# Mutating an antibody Fv against a flavin reductase-like protein

Target, a flavin reductase-like domain-containing protein from Alphaproteobacteria: MGTFATGVCVVCARNAYGEAIGMTVNSFSSVSLDPPLVLVCLGEESPRAQAIINAGKFSISMLGETQLGISNHFALPGQGLAGEGMLKDGQSTTPIVPNAASVVECEVETQYPGGDHVILIGRVTHLETNVDVGPLIYYRGAYRKLNGEV

Starting Fv: VH: EVQLQQSGPGLVKPSQTLSLTCAISGDSASIYGETLNWIRQSPSRGLEWLGRTDGAEEPYNDYAVSVKSRITINPDTSKNQFSLQLNSVTPEDTAVYYCARATVDPFSRSGTLGLDVWGQGTMVTVSS VL: QAVVTQPASVSGSPGQSITISCTGTSSDVGRLDYVSWYQQHPGKAPKLIIYEDSKRPSGISYRFSGSKSGNTASLTISGLQAEDEANYYCSSDSREISFGGGTKVTVL

Computed backbone of the complex, before any changes:
Amino acid sequence: MGTFATGVCVVCARNAYGEAIGMTVNSFSSVSLDPPLVLVCLGEESPRAQAIINAGKFSISMLGETQLGISNHFALPGQGLAGEGMLKDGQSTTPIVPNAASVVECEVETQYPGGDHVILIGRVTHLETNVDVGPLIYYRGAYRKLNGEV
Amino acid sequence: EVQLQQSGPGLVKPSQTLSLTCAISGDSASIYGETLNWIRQSPSRGLEWLGRTDGAEEPYNDYAVSVKSRITINPDTSKNQFSLQLNSVTPEDTAVYYCARATVDPFSRSGTLGLDVWGQGTMVTVSS
Amino acid sequence: QAVVTQPASVSGSPGQSITISCTGTSSDVGRLDYVSWYQQHPGKAPKLIIYEDSKRPSGISYRFSGSKSGNTASLTISGLQAEDEANYYCSSDSREISFGGGTKVTVL
């Protein structure tokens, strides 16, 4: 369904060995204002999904328009380990993508099955926006950026 | 359609550096949003993935453990090219070398569409 | 890195179906991840025919089908034709890509 334009996000956590990991998704949604809840959908077969849930806290970084390399890095299969300088500690010490368009840091609230995905509900504990950074967009099989207001 | 064109010398002496370049051309060709890979093939070892770069200006690279200490892959976004350098070669590095790309689909299960475009191959012989 | 095993050769007559297996090791480290299949004719570069276990790129005949169950993937070629005579490689596509040793398909 490439005709639905989305932002591009990286979900980050620390694995059981204390290493920062990430997973590229576009399945972010707001859920509730009070309490402040968000969701992401993670592939059930991914070992990263289980590591994120087991960590008990995670972050969601909405990538900026120049960050497609970070998106590609965390989209590939494997354990999702960060390269040097890709992630830093956020306010809750949860890894985040530096200079992203926005970041939420969450504690795991609950999860629901969603077919071949798990729907992960996060309770937002910290939020940061970077108003000067345009978002990375994915539309019709390609990364894109916003071109101004209509 | 996208095409990959390889260039570089076919004969390298032992202990020297093997250097190859792969240029991307064709309609809408770009290294942005792609993973750019090097693979080699010999009769004794078959196909062997060597590593990849992600096509960003500050790329993250992954290298096969077997060559990690000797390999560098560099994208050059201004020229729509990427290169392979393999240091300290021995006759065991004799092979046909291929560049190949995989289009990233960050929201598929595997994150990629496979190695869907390959260069023509370059036979590299390591011999004194 | 995972060891990926293929039979050395498979043969069939025109019009028949053949199946090529691709098996990872039994350990957790050596298990198959996502599987791709490549066709290689002599003197040519490999050509992708299946990715992500069972998906066909645009332009690949529906005669080629892929599947995976547990730690074994299969490529089936139905309606075998002379042009299908080639070497076929599977790969386990993880952070590192691991190729099988290849299977020579002979059309009798």
């Amino acid at each position: 369904m490439g005709t639905f334009a989305t932002g591009v996000c990286v979900v980050c956590a620390r694995n059981a060995y204390g290493e920062a990991i990430g997973m590229t998704v576009n399945s972010f949604s707001s859920v509730s204002l009070d309490p402040p809840l968000v969701l992401v959908c993670l592939g059930e077969e991914s070992p990263r999904a289980q590591a994120i849930i087991n960590a008990g806290k995670f972050s969601i970084s909405m990538l900026g328009e120049t960050q497609l390399g970070i998106s590609n890095h965390f989209a590939l299969p494997g354990q999702g380990l960060a390269g040097e300088g890709m992630l830093k500690d956020g306010q809750s010490t949860t890894p985040i993508v530096p200079n992203a368009a926005s970041v939420v840091e969450c504690e795991v609230e609950t999860q629901y099955p969603g077919g071949d995905h798990v729907i992960l509900i996060g309770r937002v504990t910290h939020l940061e926006t970077n108003v000067d950074v345009g978002p990375l967009i994915y539309y019709r099989g390609a990364y894109r950026k916003l071109n101004g207001e209509v | 359609e996208v095409q990959l064109q390889q260039s570089g010398p076919g004969l390298v002496k032992p202990s020297q550096t093997l250097s190859l370049t792969c240029a991307i051309s064709g309609d809408s060709a770009s290294i942005y949003g792609e993973t750019l890979n090097w693979i080699r093939q010999s009769p004794s070892r078959g196909l062997e993935w060597l590593g990849r770069t992600d096509g960003a200006e500050e790329p993250y690279n992954d290298y096969a453990v077997s060559v990690k200490s000797r390999i560098t892959i560099n994208p050059d976004t201004s020229k729509n090219q990427f290169s392979l350098q393999l240091n300290s070669v021995t006759p065991e590095d004799t092979a046909v070398y291929y560049c190949a790309r995989a289009t990233v689909d960050p929201f598929s299960r595997s994150g990629t569409l496979g190695l869907d475009v390959w260069g023509q191959g370059t036979m590299v012989t390591v011999s004194s | 890195q995972a060891v990926v095993t293929q039979p050395a050769s498979v043969s069939g007559s025109p019009g028949q179906s053949i199946t090529i297996s691709c098996t990872g090791t039994s350990s957790d480290v050596g298990r198959l991840d996502y599987v791709s299949w490549y066709q290689q004719h002599p003197g040519k570069a490999p050509k992708l025919i299946i990715y992500e276990d069972s998906k066909r790129p645009s332009g690949i005949s529906y005669r080629f089908s892929g599947s995976k169950s547990g730690n074994t993937a299969s490529l089936t070629i139905s309606g075998l034709q002379a042009e299908d005579e080639a070497n076929y490689y599977c790969s386990s596509d993880s952070r590192e890509i691991s190729f099988g040793g290849g299977t020579k398909v002979t059309v009798l």

The site comprises a helix around L68 and N72, a loop containing L76 and P77, and strand residues including V8, V25 and Y138. Numbering is sequential along each chain; antibody residues carry VH or VL, and unprefixed residues belong to the target. All structures and binding effects here, however plausible, are computed rather than measured. Each mutant is compared with the parent sequence, the best design so far.

## VH D54->N

VH D54, in CDR-H2, grazes G69 and N72. The predicted verdict on asparagine is a gain, and the mutant becomes the parent sequence.

The amide makes the same light contacts, but VH E57 gains a salt bridge with K145, VH E58 a hydrogen bond to T66, and VH Y32 packing against Y143. Removing a charge may help this acidic loop settle against the target.

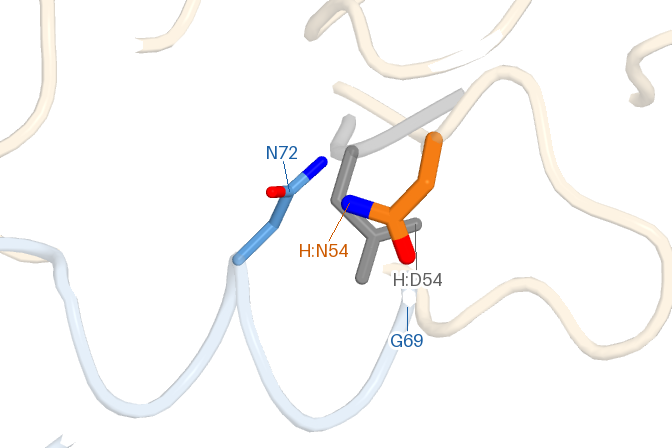
VH D54->N beside G69 and N72, with the old side chain gray, the new one orange and target residues blue. In every panel, a dashed line is a polar contact in that particular model; only those that persist from model to model count as bonds in the text.

## VH S110->D and VL R95->W

VH S110, in CDR-H3, brushes A75, L76 and P77, while VL R95 just reaches P77. The double mutant shows reduced predicted binding and is set aside.

The aspartate has no stable contact, and the tryptophan still only skims P77. Charge beside this nonpolar patch may be unwelcome, but the two effects cannot be separated.

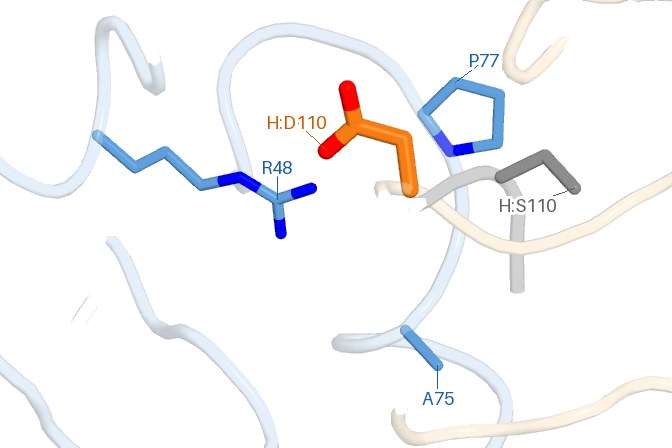
VH S110->D with R48, A75 and P77.

## VH Y60->L and VL S94->D

VH Y60, in CDR-H2, rests against G69, I70 and M86; VL S94, in CDR-L3, lightly meets P77. Predicted affinity after these mutations is reduced, and neither is kept.

Leucine retains the tyrosine's partners, and the aspartate grazes G78 and Q79. VH N54 and VH E57 gain contacts, but VH A56 leaves L68 and VH P106 leaves Y143. Either mutation could be responsible.

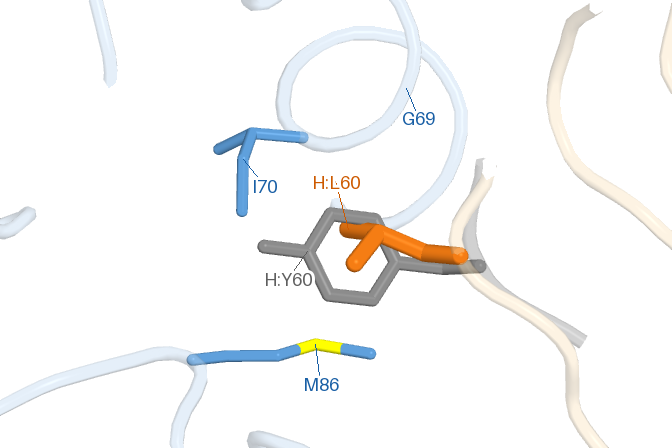
VH Y60->L with G69, I70 and M86.

## VL Y34->R

VL Y34, in CDR-L1, lies against P77. Arginine is judged a loss in predicted binding, so the parent sequence stands.

The new side chain also lies against P77. Aromatic rings stack well on proline, which may favor tyrosine in this background, though the contacts alone do not explain the result.

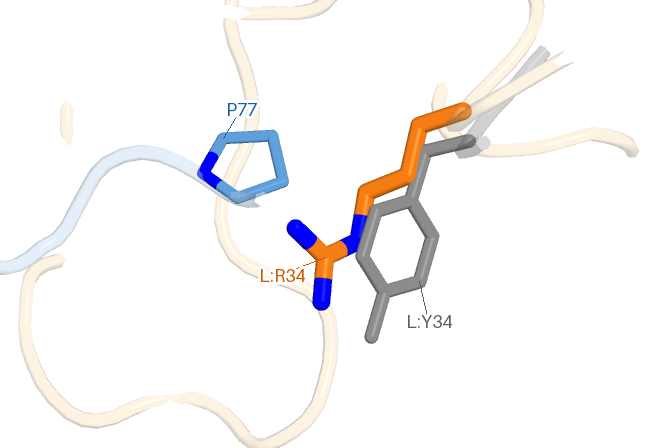
VL Y34->R beside P77.

## VH Y60->E

Here glutamate replaces the tyrosine covering G69, I70 and M86. This variant shows weaker modelled binding and is discarded.

Glutamate hydrogen-bonds to H73 and touches M86, but gives up G69 and I70. VH R109 gains a salt bridge with E45, while the VH E57–K145 and VH E58–T66 links disappear. A carboxylate probably suits this largely hydrophobic patch poorly.

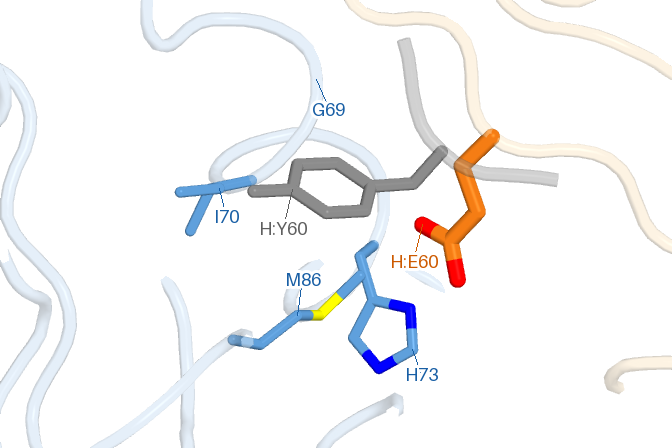
VH Y60->E with G69, I70, H73 and M86.

## VH Y60->I

The same tyrosine, against G69, I70 and M86, now becomes isoleucine. Computed affinity improves, and the mutation enters the parent sequence.

Isoleucine keeps all these partners, so its compact, β-branched shape may simply fit them better. Leucine also kept them, but its accompanying mutation prevents a clean comparison.

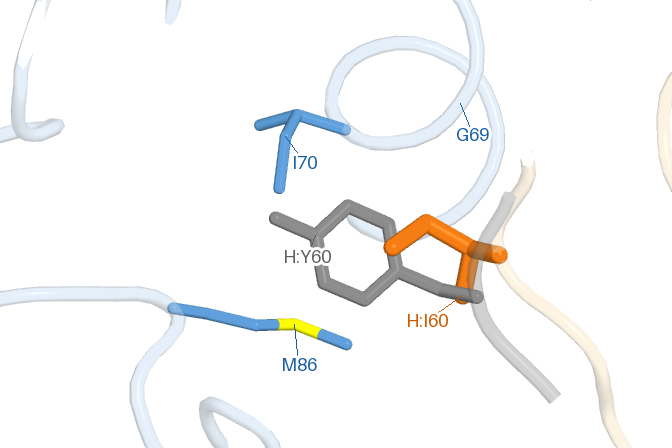
VH Y60->I with G69, I70 and M86.

## VH G114->L and VL Y34->R

VH G114, in CDR-H3, has no stable target contact, and VL Y34 sits against P77. The pair yields a predicted gain, and both mutations are carried forward.

Leucine brushes L76 and P77, and arginine stays on P77. VH T112 now also meets P77, and VH N54 hydrogen-bonds to the G69 backbone, although VH R109 loses a salt bridge with D116. Since VL Y34->R alone was unfavorable in an earlier parent sequence, the benefit may depend on context, and neither mutation can take sole credit.

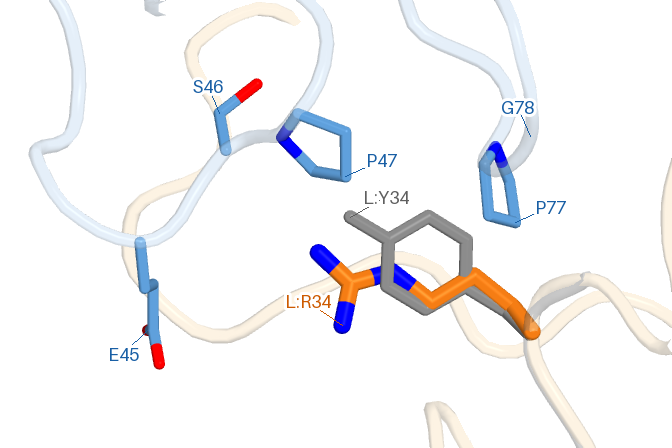
VL Y34->R with E45, S46, P47, P77 and G78, the old binder superimposed on the new pose.

## VH P106->I

VH P106, in CDR-H3, contacts Y138. The isoleucine variant shows essentially unchanged predicted binding and is not adopted.

Isoleucine reaches both Y138 and Y143, and VL R95 gains a hydrogen bond to the A82 backbone. The added contact may merely offset the loss of proline's rigidity.

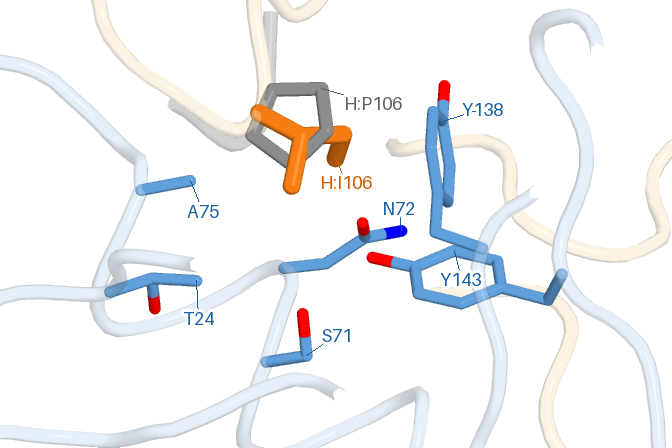
VH P106->I with surrounding residues, including Y138 and Y143.

## VH R52->T

VH R52, in CDR-H2, leans on L76. With threonine, expected affinity falls, and arginine is retained.

Threonine makes no lasting contact, probably because it lacks arginine's long aliphatic stem. VH L113 moves onto P77, but VH T112 leaves it, and the VH N54–G69 hydrogen bond is lost.

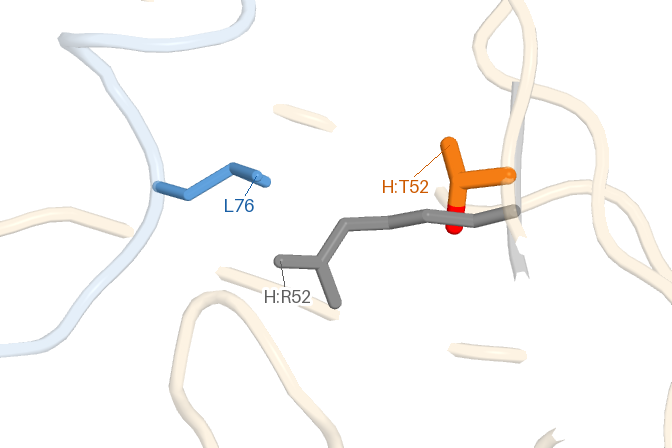
VH R52->T near L76.

## VH L114->S

VH L114 touches L76 and P77 only lightly. The computed verdict on serine is neutral, and leucine stays.

Serine loses these contacts, and the VH N54–G69 bond and VH T112–P77 packing go too. VH V104 gains A75 and VH R109 regains D116, perhaps in compensation. The leucine side chain therefore seems dispensable.

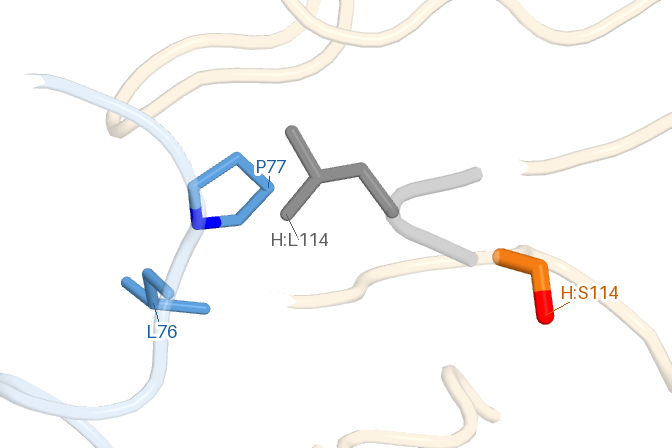
VH L114->S near L76 and P77.

## VH Y32->F

VH Y32, in CDR-H1, packs against L68. The phenylalanine variant is predicted to bind about equally well, leaving the parent sequence unchanged.

Phenylalanine preserves the contact, suggesting that the hydroxyl contributes little.

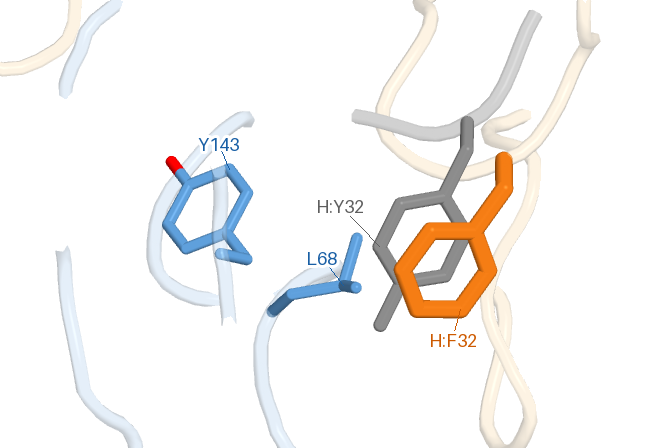
VH Y32->F with L68 and Y143.

## VH F107->H and VH L114->I

VH F107, in CDR-H3, nestles among V8, T24, V25, N26 and Y138, while VH L114 skims L76 and P77. Modelled affinity drops sharply after these mutations, and both are rejected.

The pose shifts: histidine only grazes M1, and isoleucine has no stable partner. Despite new packing by VH V104 and VH L113, VH E58 loses T66, and VH T112 and VL R34 lose P77. Because VH L114 tolerated serine, the likelier cause is a polar ring replacing phenylalanine in a largely nonpolar pocket, although that mutation is not tested alone.

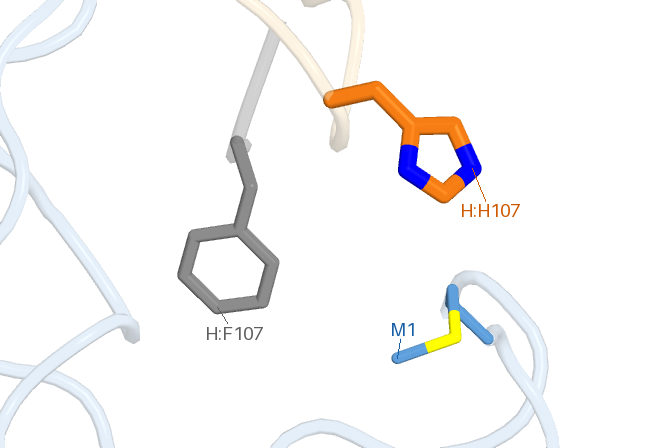
VH F107->H with M1, the old binder superimposed on the new pose.

## VH G55->R

VH G55, in CDR-H2, lies at the fringe of L68. Arginine brings a large predicted loss and is not kept.

It too only grazes L68. New contacts include a VH K68–E84 salt bridge, but VH G33 loses its backbone hydrogen bond to N72 and VH N54 its packing on G69. The loop may need glycine's small size or backbone freedom to sit against the helix.

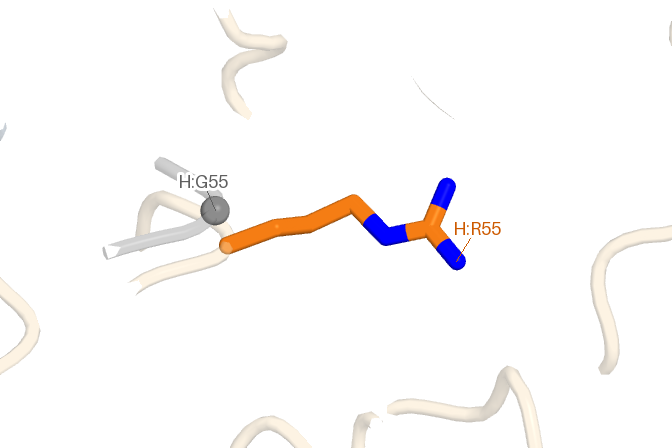
VH G55->R, with no target residue close enough to draw.

## VL E52->D

VL E52, in CDR-L2, just reaches P77. The aspartate variant shows about the same computed binding, and glutamate remains.

The shorter side chain loses that marginal contact. VH N54 and VH T112 give up packing while VH V104 and VH R109 gain interactions, apparently an even exchange.

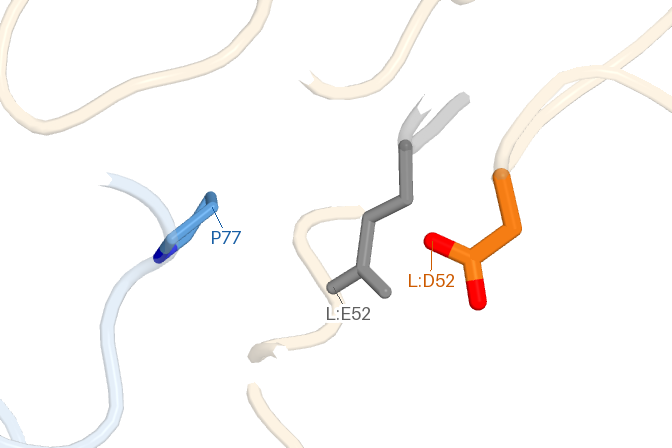
VL E52->D near P77.

## VH A56->P

VH A56, in CDR-H2, sits against L68. Predicted affinity with proline is greatly reduced, so alanine is kept.

Both this position and VH Y32 lose L68, and VH T112 loses P77. VH N54 trades its hydrogen bond to G69 for a backbone bond to N72. Proline's constrained backbone probably distorts the loop.

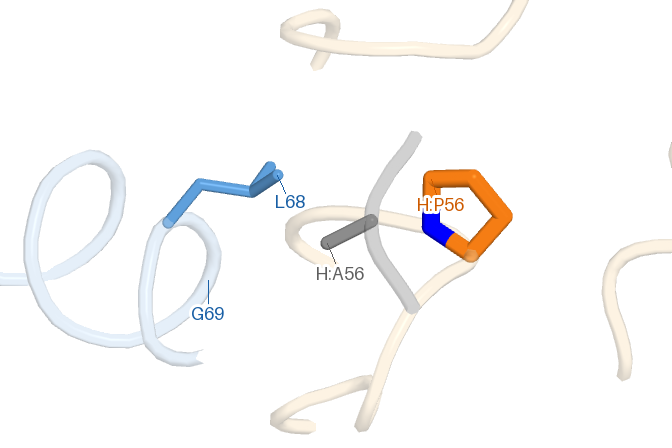
VH A56->P with L68 and G69.

## VH D105->L

VH D105, in CDR-H3, makes glancing contact with A75. The predicted effect of leucine is neutral, and the parent sequence is retained.

Leucine finds no stable partner, so its hydrophobic surface presumably goes unused.

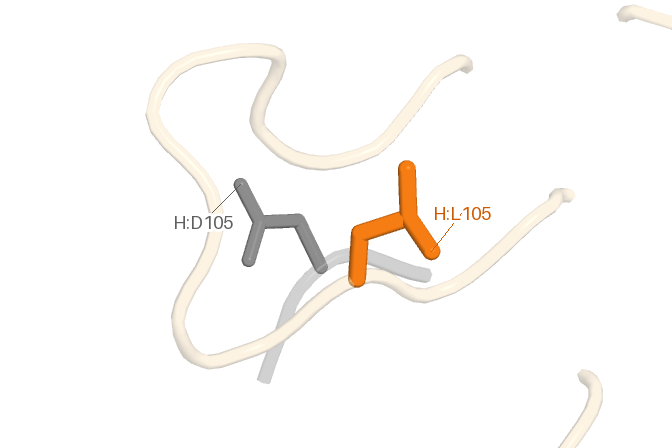
VH D105->L, with no target residue near enough to draw.

## The resulting design

The best design combines VH D54->N, VH Y60->I, VH G114->L and VL Y34->R. It is predicted to bind far better than the starting Fv, with a confidently modelled interface.

Final Fv: VH: EVQLQQSGPGLVKPSQTLSLTCAISGDSASIYGETLNWIRQSPSRGLEWLGRTNGAEEPINDYAVSVKSRITINPDTSKNQFSLQLNSVTPEDTAVYYCARATVDPFSRSGTLLLDVWGQGTMVTVSS VL: QAVVTQPASVSGSPGQSITISCTGTSSDVGRLDRVSWYQQHPGKAPKLIIYEDSKRPSGISYRFSGSKSGNTASLTISGLQAEDEANYYCSSDSREISFGGGTKVTVL

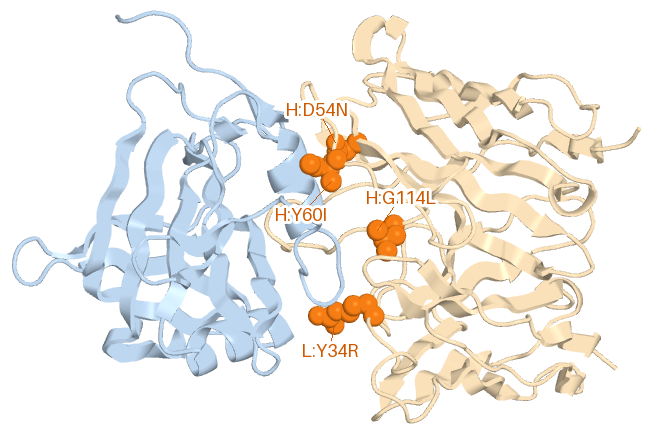
The final complex, with the target pale blue, the binder pale orange and side chains that differ from the start as orange spheres.

## What the target asks of a binder

The predictions favor nonpolar packing on either side of the helix: phenylalanine at VH 107 among V8, V25 and Y138, and isoleucine at VH 60 against G69, I70, H73 and M86. L68 accepts either tyrosine or phenylalanine at VH 32, alongside VH A56. L76 favors the reach of VH R52, while VH T112 and VL R34 cover P77, the arginine being favorable only in the tested combination.

Among polar contacts, the models favor a neutral amide at VH 54, with VH E57 paired to K145, VH E58 to T66 and the VH G33 backbone to N72. VH 105, VH 106, VH 114 and VL 52 tolerate the single substitutions tried, without predicted benefit. The changes to avoid are glutamate at VH 60, a short side chain at VH 52, bulk at VH 55, proline at VH 56 and, probably, a polar ring at VH 107.